Engineer: The target is a TetR family transcriptional regulator from Streptomyces: MHAAFGPPRCRGATTLPDEEARAAAAASLDVLREAARGCVEAGVLRPDADVDEITDTLWAAAHGVISLERGGHFPDGRGERRFRTLTRAAVNAFLP

The starting antibody Fv is: VH: EVQLQESGTELVKPGASVKISCKASGYTSIFDLSHWVKQRPEQGLEWIGYINDFFGLLKYNEKFKVKATLTADQSSSTAYMQLNSLTSEDSAVYFCKRLQPGKDLREYWGQGTTLTVSS VL: DIELTQSPSSLSASLGGKVTITCKASQDISKLLGWYQHKPGKGPRLLIHYASTLQPGIPSRFRGSGSGRDYSFSISNLEGGDIATYYCLQTRGSPTFGGGTKLEIK

In silico complex, binder last:
């Protein structure tokens, strides 16, 4: 148990892959909303998908992962993995 | 502006496999979707499938679900399509398309890859 | 699969004229339809998405309309550069293209 997870990552270094995590975290709510709307209009998401719900859900996932990572609550350094898991699960809820 | 560069023309034997690449230059994002389209003379355009690796989105036209395998490498902004068990029916021009579902819903297309399967 | 019946398969028109192309879906596609221009040796170009929304940089002489199963596309003030094959594409279900319309300008 203890050895498999290693020590906490409490220092100021980011543990998320910098470009992907920073792009998702830095994305404005408008950028997320426009992408979600575009996906509905392109048929990637179902036509009746609630664009505001998708946007807020992805925003919450990004905020939660970043906040917990910066707070040192992901000692294994796997913030990006958790972000990908959360965002993929959320997007699946809105597929056709 | 985004530009897509596909791998070049391929001449292959029946039964072989080929992997076509599509590299994007210019602005790209984690939201981009890579689509693949087949064009045969006099038969118009057929959609093969799309992929977005970051969000784990992958969809195939059922006609191509066994024939084609789509992969992507976000770090190199490159999408790939592998075509298996090639026959003369697979001889075609294959286009990649990058869909950016942002404010303007922009699309960018590759130049096309001509695949010739000859016995 | 959702079928698109695109009409006509070919047409000829004069410079400065107007043409109309139609695309009928086998079921309601809720405006999830795009119009593409395709010239030999190049990739297709999206002109209109979501039935009527003009892509950036595309002149307003290109227009799309329709809803439900019935969609149309028109080009006004035809120019020589408009010689191409035009396709509709639906994305309501598994994407399918219309059969295409070859435009000649005499």
């Amino acid at each position: 148990m203890h050895a498999a997870f290693g020590p906490p990552r409490c220092r100021g270094a980011t543990t998320l892959p910098d470009e992907e995590a920073r792009a998702a975290a830095a994305a404005s709510l408008d950028v997320l909303r426009e992408a979600a709307r575009g996906c509905v209009e392109a048929g990637v998401l179902r036509p009746d998908a609630d664009v505001d719900e998708i946007t807020d859900t992805l925003w919450a996932a990004a905020h939660g992962v970043i906040s917990l990572e910066r707070g040192g609550h992901f000692p294994d350094g796997r913030g990006e993995r958790r972000f990908r898991t959360l965002t993929r699960a959320a997007v699946n809820a809105f597929l056709p | 502006e985004v530009q897509l560069q596909e791998s070049g023309t391929e001449l292959v034997k029946p039964g072989a496999s080929v992997k076509i690449s599509c590299k994007a230059s210019g602005y790209t994002s984690i939201f981009d979707l890579s689509h693949w389209v087949k064009q045969r003379p006099e038969q118009g355009l057929e959609w093969i499938g799309y992929i977005n690796d970051f969000f784990g989105l992958l969809k195939y036209n059922e006609k191509f679900k066994v024939k084609a395998t789509l992969t992507a490498d976000q770090s190199s902004s490159t999408a790939y399509m592998q075509l298996n068990s090639l026959t003369s029916e697979d001889s075609a021009v294959y286009f990649c398309k990058r869909l950016q579902p942002g404010k303007d819903l922009r699309e960018y297309w590759g130049q096309g890859t001509t695949l010739t399967v000859s016995s | 699969d959702i079928e698109l019946t695109q009409s006509p398969s070919s047409l000829s028109a004069s410079l400065g004229g107007k043409v109309t192309i139609t695309c009928k879906a086998s079921q309601d596609i809720s405006k999830l339809l795009g119009w593409y221009q395709h010239k030999p040796g190049k990739g297709p170009r999206l002109l209109i998405h979501y039935a009527s929304t003009l892509q950036p940089g595309i002149p307003s002489r290109f227009r799309g309309s329709g809803s439900g199963r019935d969609y149309s596309f028109s080009i006004s003030n035809l120019e020589g550069g408009d010689i191409a094959t035009y396709y509709c594409l639906q994305t309501r279900g598994s994407p399918t293209f219309g059969g295409g319309t070859k435009l000649e300008i005499k």

Where do they meet?

Analyst: Binder residues carry H: or L: for heavy or light chain, target residues have no prefix, and numbering is sequential along each chain. CDR-H1, CDR-H3 and the light chain cover the helix from L32 to A42 and the following loop, while CDR-H2 reaches from F83 to L95. All structures and binding effects here are computed estimates, untested by experiment.

Engineer: The first candidate has H:F55Y and H:G56E. H:F55 rests on T87, and H:G56 grazes R88. Are these mutations predicted to mature affinity?

Analyst: No, predicted affinity erodes sharply, so the starting design remains the parent sequence. No reliable pose emerges to explain why. The added hydroxyl or the loss of glycine's flexibility may disturb CDR-H2.

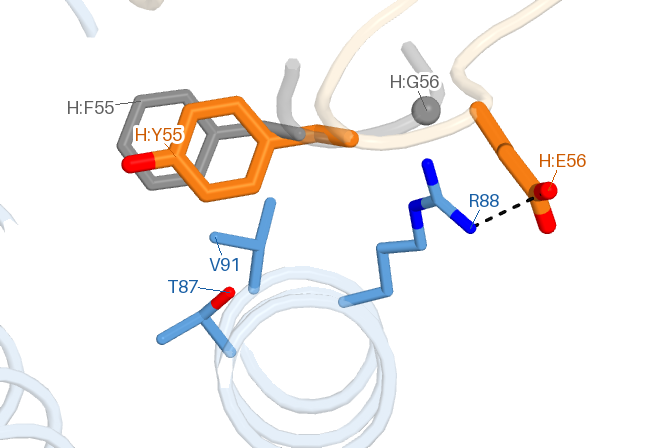
H:F55Y and H:G56E near T87, R88 and V91, with old side chains gray, new ones orange and target residues blue. Only one of the repeated predictions is pictured each time, with dashes for its possible hydrogen bonds; the discussion ignores those that don't recur across predictions.

Engineer: H:L33 sits against V44, and H:G102 brushes E34 and A35. What do H:L33F and H:G102S do to the modeled interaction?

Analyst: Nothing notable; it holds, and the parent sequence stays. Both positions keep their contacts, and H:L57 gains V91. Phenylalanine apparently does the same hydrophobic job as leucine.

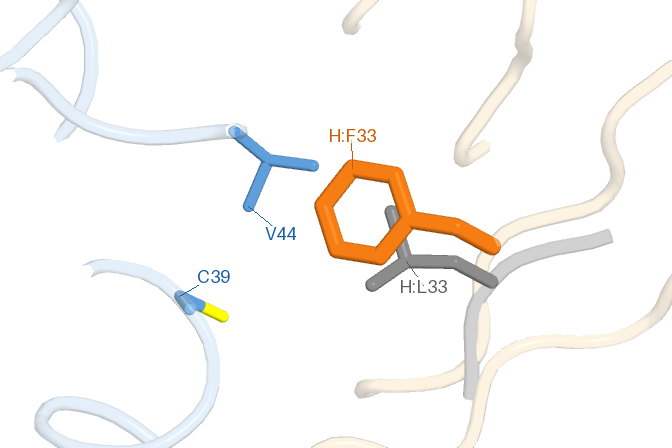
H:L33F beside C39 and V44.

Engineer: L:L32 contacts E41 and P47, and the framework residue L:H49 hydrogen-bonds to E41. Is predicted binding lower or higher after L:L32Y and L:H49K?

Analyst: Lower, and the modeled placement is uncertain. Lysine could in principle pair with E41, but it may miss histidine's geometry, or tyrosine may crowd the site.

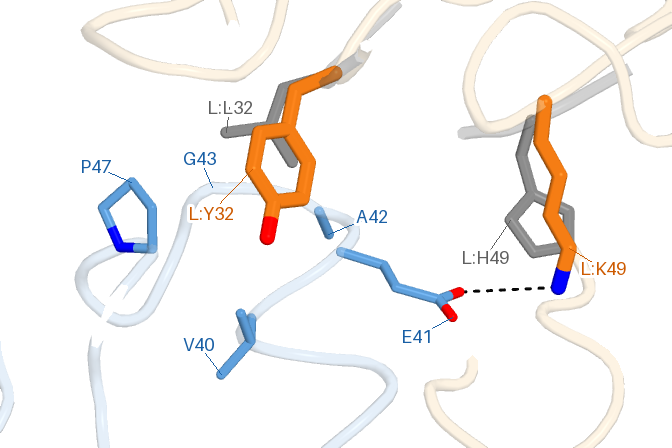
L:L32Y and L:H49K around E41 and P47.

Engineer: H:L57 lies against L95, and H:G102 skims E34 and A35. Is a candidate with H:L57K and H:G102D worth pursuing?

Analyst: No, it is predicted to bind far worse, with no dependable pose. Either charge could be costly, since lysine replaces a hydrophobic contact and aspartate would approach the acidic E34.

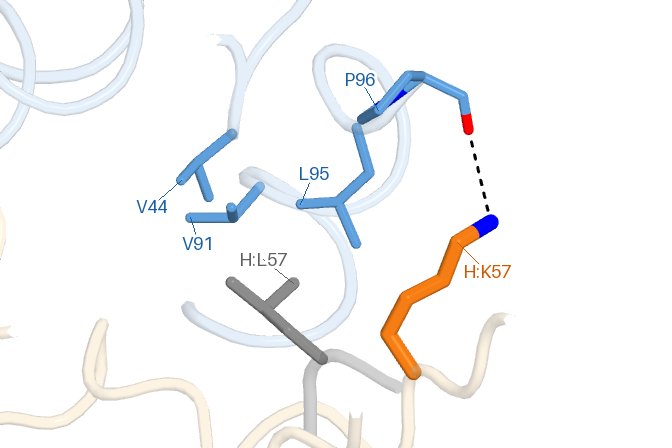
H:L57K near V44, V91 and L95.

Engineer: H:G102V replaces that glycine by E34 and A35, and L:L32F replaces the leucine on E41 and P47. How does this candidate compare with the parent sequence?

Analyst: Its computed binding is far worse, and its contacts cannot be assigned reliably. Both mutations add bulk along the same helix, so crowding is plausible.

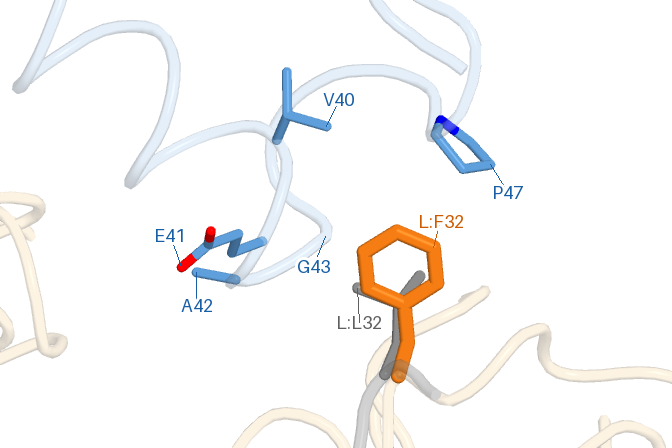
L:L32F beside E41 and P47.

Engineer: H:P101 nestles against A35, G38 and C39, and L:L32 touches E41 and P47. Would H:P101M with L:L32M lose grip?

Analyst: Yes, the grip is expected to loosen. H:M101 keeps proline's partners, but L:M32 holds only P47. Losing that E41 contact may matter, as may losing proline's restraint on CDR-H3.

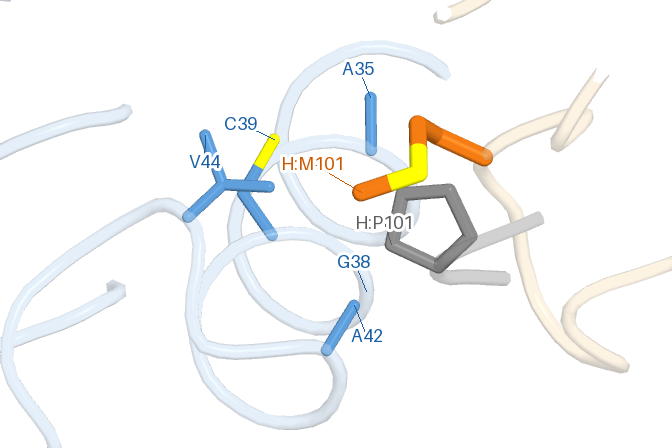
H:P101M by A35, G38 and C39.

Engineer: H:F54 leans on F83 and R84 and makes a backbone hydrogen bond to R88. Would H:F54D mature affinity alongside H:P101L, which replaces the proline on A35, G38 and C39?

Analyst: No, predicted affinity falls steeply, and no trustworthy pose results. Aspartate might seem suited to the nearby arginines, but the pair removes both an aromatic surface and a rigid loop residue, and either could be needed.

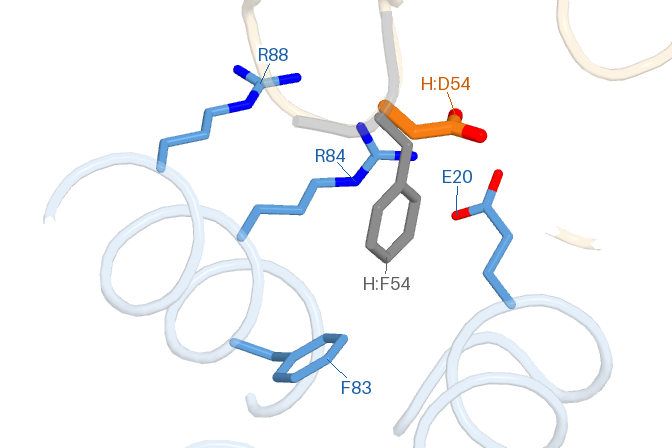
H:F54D laid onto the parent sequence's pose, near F83, R84 and R88.

Engineer: H:L33 contacts V44, which H:Y50 only grazes. What do H:L33Y and H:Y50T do to the interaction?

Analyst: They loosen the modeled interaction. H:Y33 reaches C39 as well as V44, while H:T50 makes no lasting contact. The smaller threonine may leave neighboring residues unsupported, or the new hydroxyl at H:Y33 may be awkward to bury.

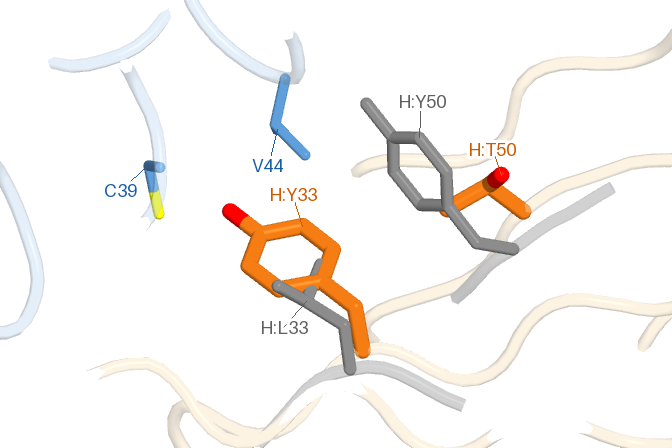
H:L33Y and H:Y50T next to C39 and V44.

Engineer: H:G102 lightly touches E34 and A35, and L:T91 hydrogen-bonds to the backbone of A42. Is binding lower or higher after H:G102A and L:T91V?

Analyst: Predicted binding is higher, and this candidate becomes the parent sequence. H:A102 settles on A35, and L:V91 trades the hydrogen bond for packing against A42 and G43. Elsewhere, H:I30 gains the target's H2 and H:L105 gains E41, while H:K103 leaves E34. Compact nonpolar groups probably fit well against these small target residues, though neither mutation can be credited alone.

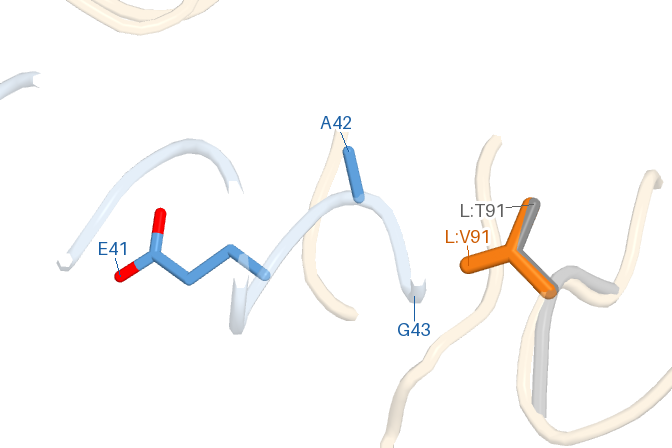
L:T91V alongside E41, A42 and G43.

Engineer: H:F31 now contacts A4, F5, L32 and A35, and H:Y50 rests on V44. Following H:F31L and H:Y50L, how does the candidate compare with the new parent sequence?

Analyst: It is predicted to bind worse. H:L31 only grazes V31 and A35, and H:L50 hardly reaches V44. H:I30 also loses the target's H2 and F5, and H:F54 loses R84. Leucine seems too small to replace one or both rings.

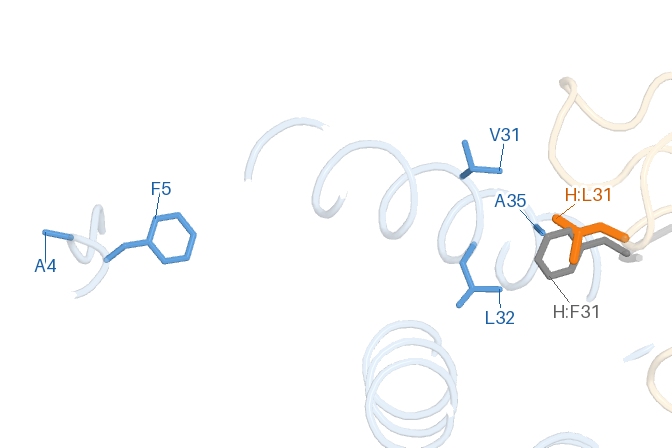
H:F31L among A4, F5, V31, L32 and A35.

Engineer: H:P101 sits on A35, G38 and C39, and L:Y50 on E41. Would H:P101T with L:Y50F lose grip?

Analyst: Yes, the modeled grip loosens greatly. H:T101 keeps the same neighbors, but L:F50 has no stable contact and the pose shifts. H:I30 loses the target's H2 and F5, and H:F31 also loses F5. Proline's rigidity or tyrosine's hydroxyl may help align the whole interface.

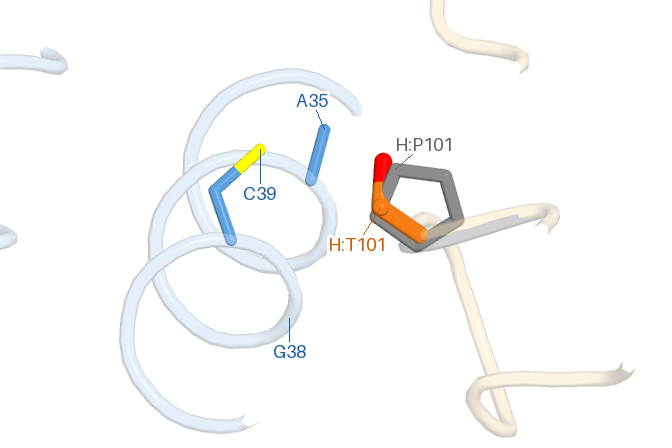
H:P101T with A35, G38 and C39.

Engineer: H:F31 covers A4, F5, L32 and A35, while H:F54 meets the target's H2, F83, R84 and R88. Would H:F31R with H:F54V count as affinity maturation?

Analyst: No, computed affinity erodes severely, leaving no credible pose. Arginine would bring charge into a hydrophobic patch, and valine probably cannot span what phenylalanine covers.

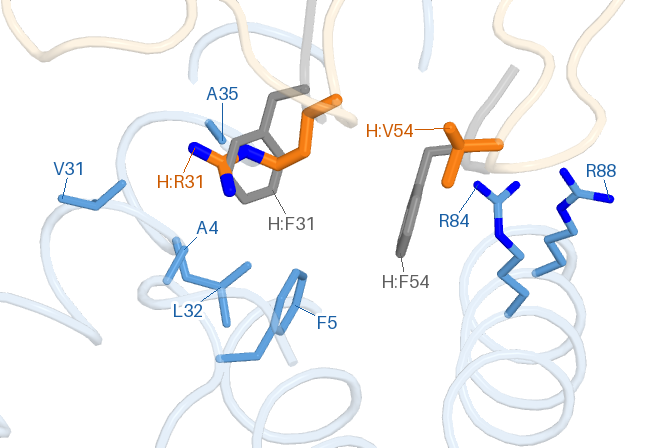
H:F31R and H:F54V laid onto the parent sequence's pose, near F5, L32, R84 and R88.

Engineer: H:F54Y adds a hydroxyl to that ring by F83 and R84, and H:A102I enlarges the alanine on A35. What happens to the interaction?

Analyst: It is predicted to loosen greatly. H:Y54 keeps F83, R84 and the R88 bond but exchanges the target's H2 for M1, and H:I30 loses H2 too. H:I102 contacts E34 and A35. The contacts hardly explain so large a drop, though extra bulk may strain either site.

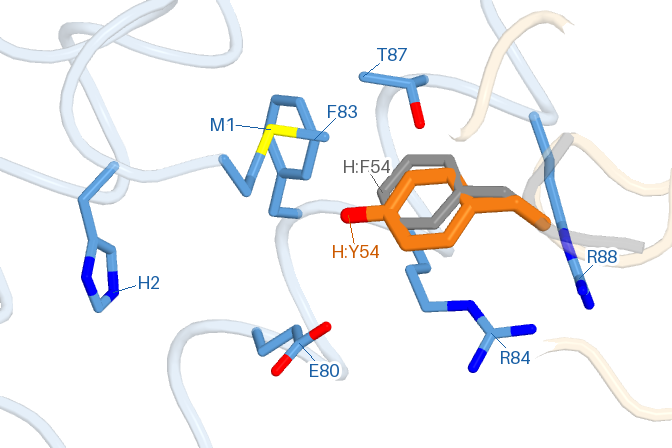
H:F54Y near the target's M1, H2, F83, R84 and R88.

Engineer: L:Y50 lies against E41, and L:V91 against A42 and G43. Is binding lower or higher after L:Y50W and L:V91L?

Analyst: Lower, by prediction. L:W50 keeps E41, but L:L91 holds only A42. Although H:L99 gains A42, H:I30 loses the target's H2 and F5, and H:F31 loses F5. The larger side chains may nudge CDR-H1 away from the target's N-terminal segment.

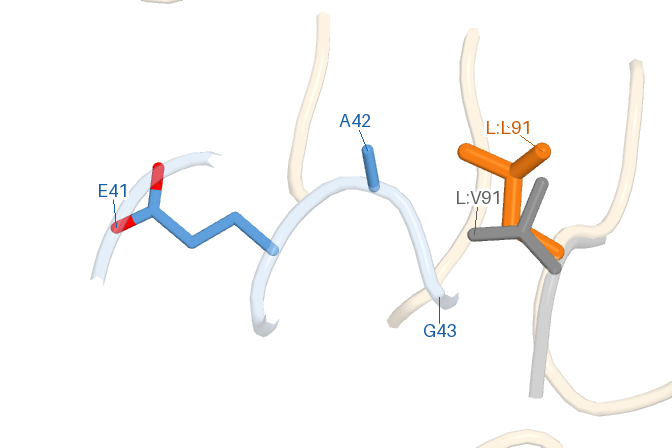
L:V91L beside E41, A42 and G43.

Engineer: H:D53 makes a backbone hydrogen bond to R88, and H:D104 lies close to the similarly charged E34. Is the candidate with H:D53E and H:D104E worth pursuing?

Analyst: Yes, it is expected to bind better, and both mutations join the parent sequence. H:E53 keeps the backbone bond, while H:E104 has no persistent target contact. Glutamate's extra length may let that charge move away from E34, though the two mutations' effects cannot be separated.

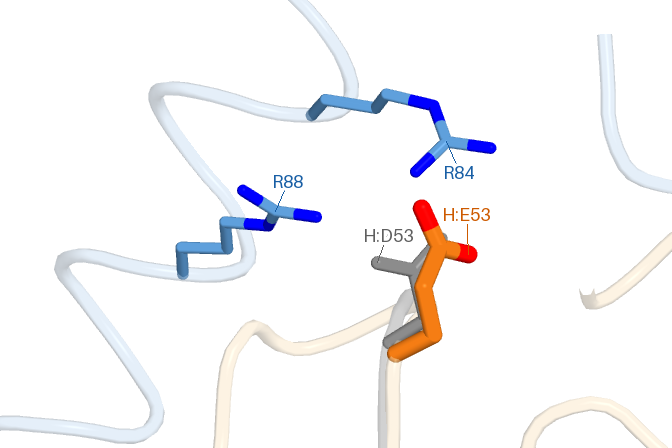
H:D53E near R84 and R88.

Engineer: Which design is best overall?

Analyst: The one carrying H:D53E, H:G102A, H:D104E and L:T91V, predicted to bind far better than the start, with a confidently modeled interface: VH: EVQLQESGTELVKPGASVKISCKASGYTSIFDLSHWVKQRPEQGLEWIGYINEFFGLLKYNEKFKVKATLTADQSSSTAYMQLNSLTSEDSAVYFCKRLQPAKELREYWGQGTTLTVSS VL: DIELTQSPSSLSASLGGKVTITCKASQDISKLLGWYQHKPGKGPRLLIHYASTLQPGIPSRFRGSGSGRDYSFSISNLEGGDIATYYCLQVRGSPTFGGGTKLEIK

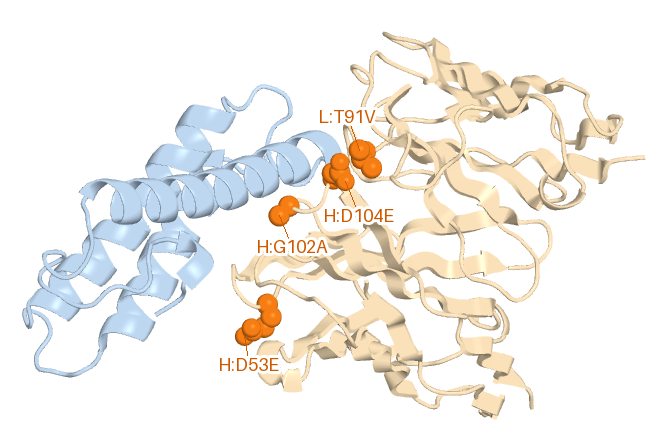
The whole final complex, with the target pale blue, the binder pale orange and side chains that differ from the start as orange spheres.

Engineer: What does this target want from a binder?

Analyst: The predictions favor phenylalanines in the heavy-chain loops: H:F31 against A4, F5, L32 and A35, H:F54 against the target's H2, F83 and R84, and H:F55 against F5 and V91. H:L33 and H:Y50 cover V44, H:L57 covers L95, and H:E53 and H:F54 hold R88 through backbone hydrogen bonds.

From A35 to G43, they favor compact nonpolar residues, namely H:P101, H:A102 and L:V91, with L:L32 and L:Y50 against E41. They disfavor replacing that proline, adding bulk beyond these side chains, shrinking the aromatic residues, and placing charge on hydrophobic patches or acid close to E34. Because every candidate pairs two mutations, these preferences for single positions remain inferences.